# A nanobody against an arthropod mitochondrial-like thioredoxin

The surface of this mitochondrial-like thioredoxin that the nanobody (VHH) covers comprises the tryptophan-bearing active-site loop, a helical stretch with acidic and nonpolar side chains, and the loop that follows it. Nothing here has been assayed: all structures and all effects on binding are model predictions.

Target sequence: SYTLKFIYSWCGPCKILEPRLETIIGSKNDKVHLAKVDIDANAELAMQYNVSEAVPHVIAYKNGQKESSFIGVQDQDQIESFVNKLIGS

Starting nanobody: QVQLQESGGGLVQAGGSLRLTCALSERTDSIAVLGWFRQPPGKEREFVASLRWRSGSTHYTDSVKGRFTISRDNAENTLYLQMNSLKTEDTAVYYCAALAYSRSGYYRLLNYWGQGTQVTVSS

The two are predicted to dock like this:
Amino acid sequence: SYTLKFIYSWCGPCKILEPRLETIIGSKNDKVHLAKVDIDANAELAMQYNVSEAVPHVIAYKNGQKESSFIGVQDQDQIESFVNKLIGS
Amino acid sequence: QVQLQESGGGLVQAGGSLRLTCALSERTDSIAVLGWFRQPPGKEREFVASLRWRSGSTHYTDSVKGRFTISRDNAENTLYLQMNSLKTEDTAVYYCAALAYSRSGYYRLLNYWGQGTQVTVSS
């Protein structure tokens, strides 16, 4: 019932964040699902429609509704707090 | 920043060839994808071809596959579109485009566009 959407590219900060997200999500006993959106794979559409996006961008959903988000690299303590707030809210 | 300037457009008869050139300059942002788009008369701008900067992989819209080739030079300052077997439906303003990463605190994906070059294919 909880999903994190991870919007990413091949960028350095994205490569740093991804394994941290996977570690924290993996520790939550399948309570939280991670949906990854590779902007590079969707680049033609982003260019076609002039879509601007900050990466890495993580958006938390509870039952399909956006609850919170962050942009940029976070350390494991910050990510864990973010996820725990989502699950315990 | 990425600055883009197209050239090489013109009038050509159906069946002919043209090579479009896009000069890249002021490249302070990291390029992710380069592309060619076109805007036919009275229509929305549409995708033609793309080239991934890191992998070199290319993608083409179906209507140009086998006729158009996207490439870049060894110095990575020029993008090309070789257009062969041209058809009247290829008539459009052609735009060079870049999707790039800004390094200002966060990576921000930004679209950069040239001013366009006219290609007219007569029957």

Numbering is sequential along each chain and follows no antibody scheme. All mutations are in the binder. Each variant is built on and compared with the reference, the best design up to that point.

## CDR loops at the active site and acidic helix

Following A97W+Y107K, the complex with the target is predicted to be far less stable. In the reference, CDR3 Tyr107 lies against target Cys11, Pro13 and Val55 and forms a backbone hydrogen bond with Val55, while binder Ala97 only grazes target Met47. The variant has no reliable pose. Lysine may suit the nonpolar patch poorly, or tryptophan may crowd the base of CDR3.

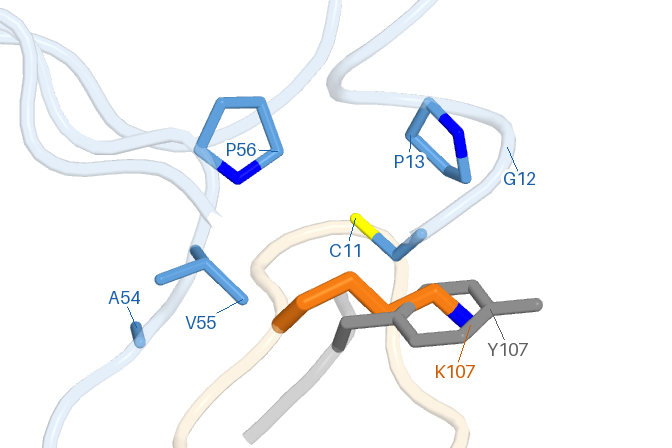
Y107K overlaid on the earlier pose near target Cys11, Pro13 and Val55, with the old side chain gray, the new one orange and target residues blue. Throughout, dashed lines are the polar contacts of just the one model drawn; the discussion ignores those that don't recur across predictions.

S30Y+S50R: predicted binding deteriorates versus the reference. CDR2 Ser50 originally hydrogen-bonds to target Glu44, and CDR1 Ser30 makes marginal contact with target Trp10. Arginine complements glutamate in charge but may be too long for a space that serine fills. The variant cannot be placed with confidence, and either mutation could be responsible.

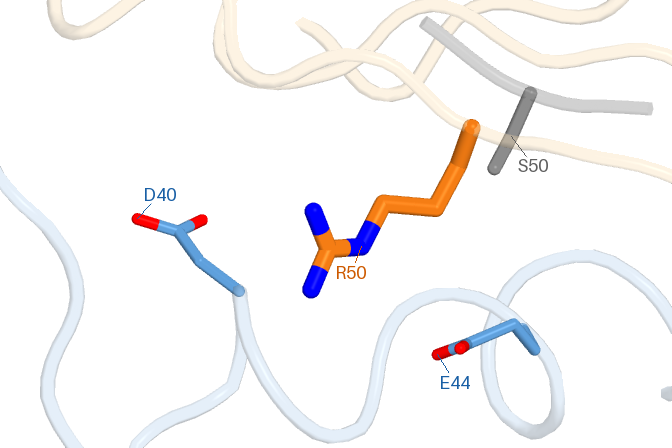
S50R beside target Asp40 and Glu44.

The binder with R52T+Y101R is expected to bind much less avidly than the reference. Two sets of contacts are at stake. CDR2 Arg52 forms a salt bridge with target Glu44 and a hydrogen bond to the Asp40 backbone, while CDR3 Tyr101 hydrogen-bonds to target Ser9 and rests on Trp10 and Val55. No dependable pose emerges, plausibly because a charge and an aromatic ring are removed together.

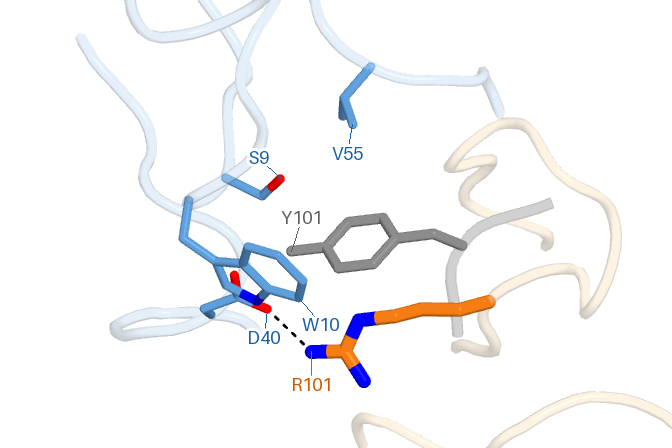
Y101R with target Ser9, Trp10, Asp40 and Val55.

With I31K+R54G, the modelled association seems to deteriorate. CDR1 Lys31 packs against target Trp10, which isoleucine only brushed, but CDR2 Gly54 gives up the arginine's contact with that ring. Binder Tyr107 shifts from target Pro13 toward Trp10, and framework Trp113 trades its hydrogen bond to target Asn50 for contact with Met47. The gains apparently fail to offset the losses.

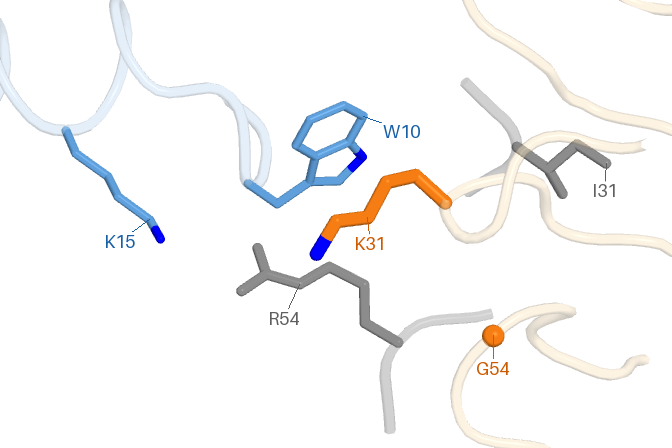
I31K+R54G near target Trp10 and Lys15.

Following R52K, the computed complex is less stable. Lysine keeps the positive charge yet only skims target Asp40 and Ala41, losing both the Glu44 salt bridge and the backbone hydrogen bond. This suggests that the site needs the reach and multiple hydrogen-bond donors of arginine's guanidinium group.

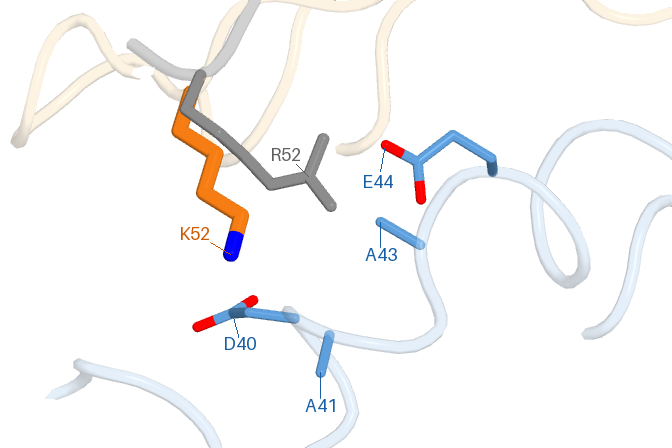
R52K beside target Asp40, Ala41, Ala43 and Glu44.

## CDR3 and the neighboring CDR contacts

S102A+N111Y: predicted binding improves over the reference, and both mutations are carried forward. In CDR3, Asn111 offered a single hydrogen bond to the target Val51 backbone. Tyr111 preserves that bond, adds another to the Ala46 backbone and packs against Ala46, Met47, Asn50 and Val51, although binder Tyr107 loses its packing on target Val55. Binder residue 102 has no persistent contact in either form, so the tyrosine is the likelier contributor, but it is not tested alone.

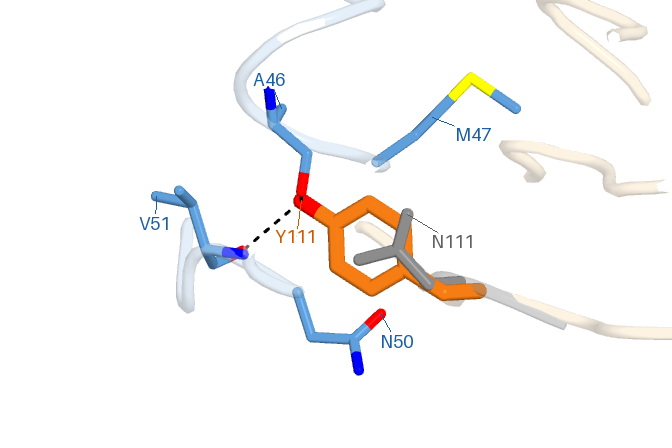
N111Y with target Ala46, Met47, Asn50 and Val51.

The binder with T28I+S104G is expected to bind more avidly, and it becomes the reference. CDR1 residue 28 makes no lasting target contact before or after, and CDR3 Gly104 gains only a light touch on target Pro13. Binder Leu99 and Tyr107 even lose their packing on target Ala43 and Pro13, respectively. The contacts do not explain the gain.

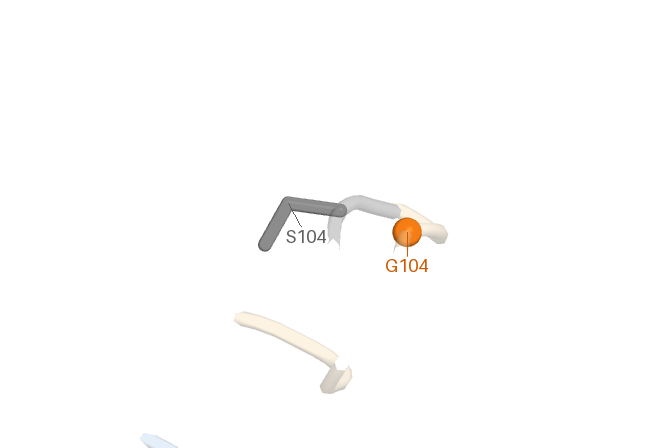
S104G, with no target residue close enough to be drawn.

With R52A, the modelled association seems to deteriorate sharply. Alanine still touches target Asp40 but can form neither the hydrogen bond to its backbone nor the salt bridge to Glu44. Binder Ser50 also lets go of target Glu44, suggesting that the arginine organizes this whole polar cluster.

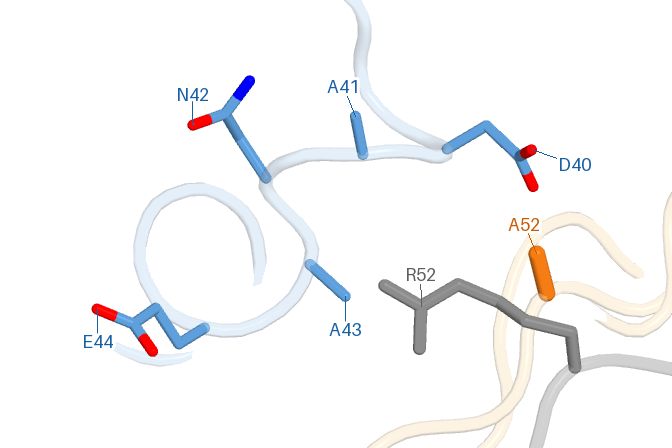
R52A beside target residues Asp40 through Glu44.

Following R52S+Y107D, the predicted complex is far less stable. Serine lacks the charge and length with which binder Arg52 engages target Glu44, and aspartate replaces a ring that now lies on target Trp10 and Cys11. No credible pose is obtained. Given the R52A result, losing the arginine might suffice, so the cost of the aspartate is unknown.

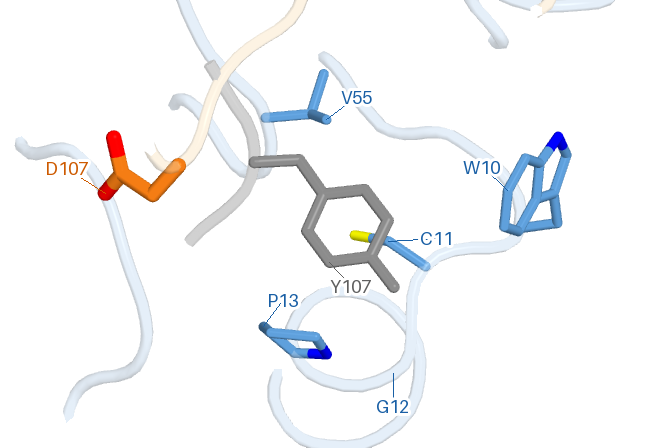
Y107D overlaid on the earlier pose near target Trp10, Cys11, Pro13 and Val55.

Y101N: predicted binding deteriorates greatly versus the reference. Binder Tyr101 packs against target Trp10 in the reference, whereas the asparagine variant has no well-defined pose. A short polar amide is probably a poor substitute for a ring against the broad indole surface.

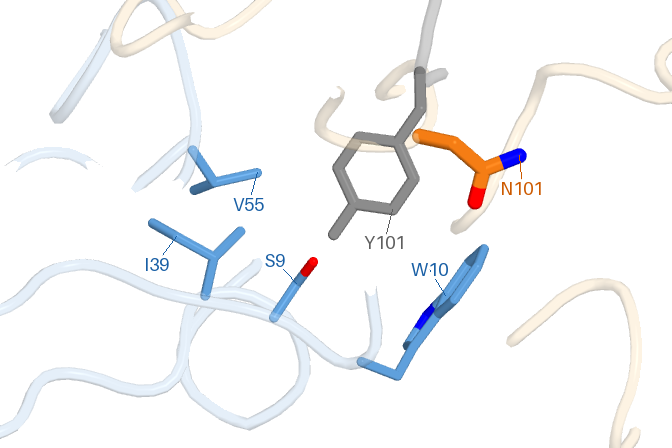
Y101N overlaid on the earlier pose near target Ser9, Trp10, Ile39 and Val55.

The binder with G35I+Y106G is expected to bind less avidly than the reference. CDR1 Ile35 gains packing on target Glu44 and Met47, although binder Val33 loses its own contact with Met47. In CDR3, Tyr106 covered target Ala54, Ile71 and Gly72, while glycine only grazes Ser9, Cys11 and Val55. Uncovering that patch is a plausible cost, though crowding by the isoleucine may also contribute.

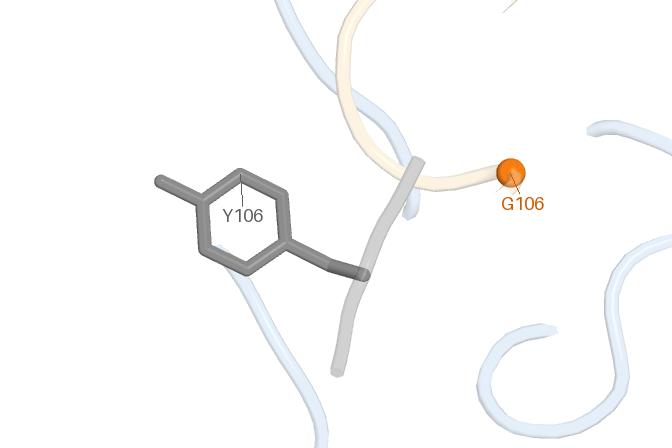
Y106G, with the old binder overlaid on the new pose and no target residue close enough to be drawn.

## CDR3 along the target's loops and helix

With G104S, the modelled association seems to weaken. Restoring serine removes the faint contact with target Pro13 and returns binder Tyr107 to that proline. Because Ile28 stays in the binder, this reversal isolates a benefit of Gly104. Glycine may permit a favorable CDR3 conformation, since its direct contact is minimal.

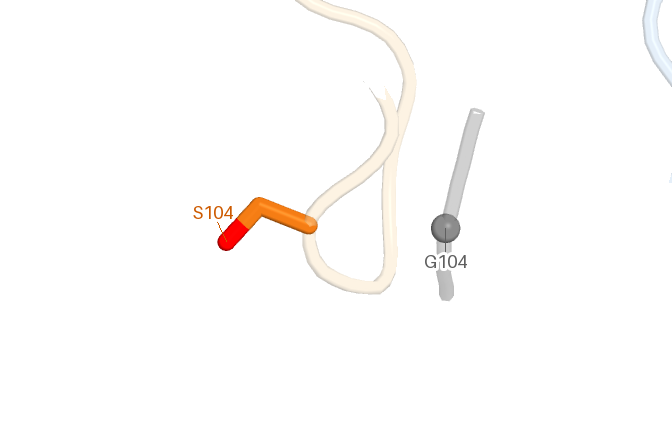
G104S, with no target residue near enough to be shown.

Following Y107W, the complex is predicted to be more stable, and this variant is the new reference. Like the tyrosine, binder Trp107 packs on target Trp10 and Cys11 and keeps the backbone hydrogen bond with Val55. The partners are unchanged, so the larger ring may simply cover the same nonpolar surface more fully.

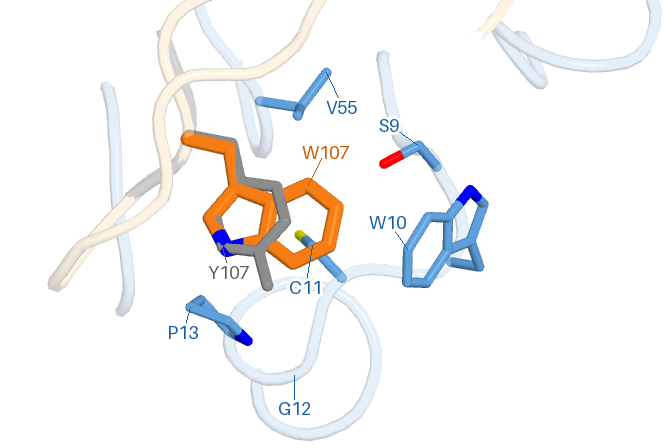
Y107W with target Trp10, Cys11, Pro13 and Val55.

R108W+L109N: computed binding deteriorates markedly versus the reference. Binder Trp108 packs on target Ala54, which arginine scarcely reached. Binder Asn109 retains the backbone bond with target Glu53 and adds a hydrogen bond to the Val51 backbone, but forfeits the leucine's packing on Ile39, Ala54 and Val55. Elsewhere, binder Arg103 leaves target Trp10, and binder Arg54 approaches the like-charged target Lys15. The lost hydrophobic contact is a likely cause, although the mutations are not separated.

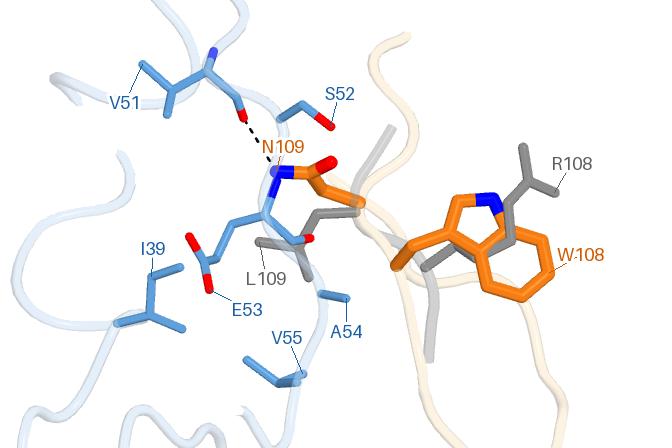
R108W+L109N near target Ile39 and residues Val51 through Val55.

The binder with Y101L is expected to bind less avidly than the reference. Leucine maintains contact with target Trp10 but lacks the tyrosine's packing on Ser9 and its hydrogen bond to Asp40 in this reference. Binder Arg103 also loses contact with target Trp10. The penalty is milder than that seen earlier for asparagine, suggesting that nonpolar bulk supplies part of what tyrosine provides.

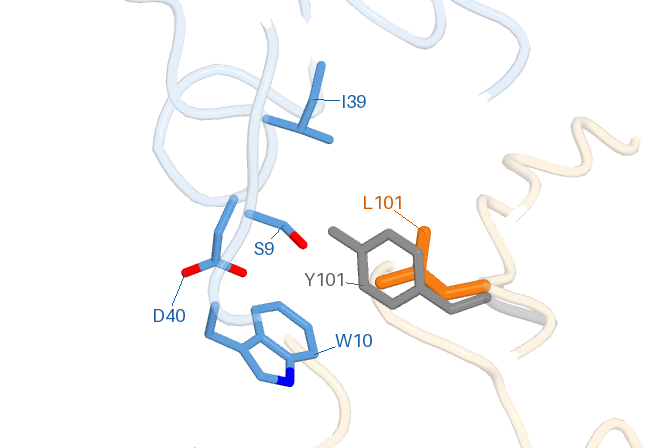
Y101L with target Ser9, Trp10, Ile39 and Asp40.

With A98P, the modelled association seems to deteriorate severely. Binder Ala98 hardly contacts target Met47, yet the proline variant cannot be placed reliably. Proline restricts the backbone and removes an amide hydrogen, so it may distort the strand leading into CDR3.

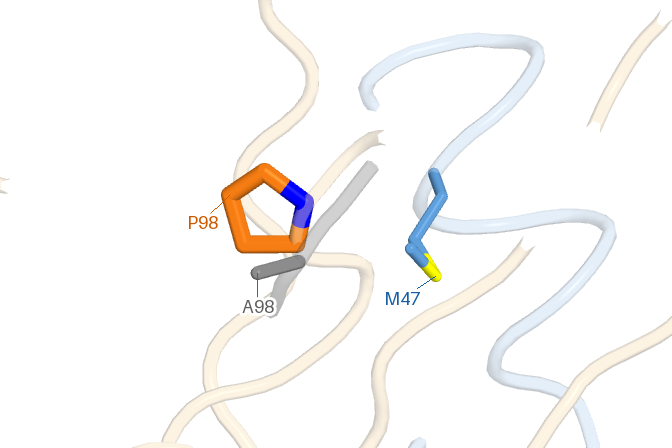
A98P overlaid on the earlier pose beside target Met47.

## The interface as a whole

The best design overall is the Y107W variant, which carries T28I+S102A+S104G+Y107W+N111Y relative to the start. Its predicted binding is far better than that of the starting nanobody, and its interface is modelled with confidence.

Final nanobody: QVQLQESGGGLVQAGGSLRLTCALSERIDSIAVLGWFRQPPGKEREFVASLRWRSGSTHYTDSVKGRFTISRDNAENTLYLQMNSLKTEDTAVYYCAALAYARGGYWRLLYYWGQGTQVTVSS

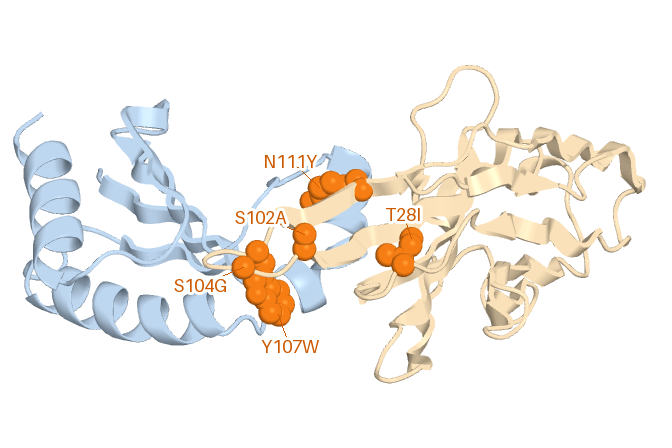
The final complex, with the target pale blue, the binder pale orange and side chains that differ from the start as orange spheres.

The predictions favor aromatic coverage of the target's active-site loop: binder Tyr101 against Ser9 and Trp10, with its hydroxyl available to Asp40, and binder Trp107 against Trp10 and Cys11. At the acidic helix, they favor arginine at binder position 52, bridging target Glu44 and the Asp40 backbone, with a small hydrogen-bonding Ser50 alongside it. Glycine is preferred over serine at binder position 104.

With support only from paired mutations, the predictions also favor binder Tyr111 near target Ala46, Met47 and Asn50, Leu109 on target Ile39 and Val55, and Tyr106 on target Ala54 and Ile71. Binder residues 107 and 109 further tie CDR3 to target Val55 and Glu53 through backbone hydrogen bonds. The clearest changes to avoid are replacing binder Arg52, even with lysine, removing the ring at 101 and placing proline at 98. Charged residues at 107 and bulky ones at 35, 50 or 97 appear only in unfavorable pairs, so they are suspect but not individually ruled out.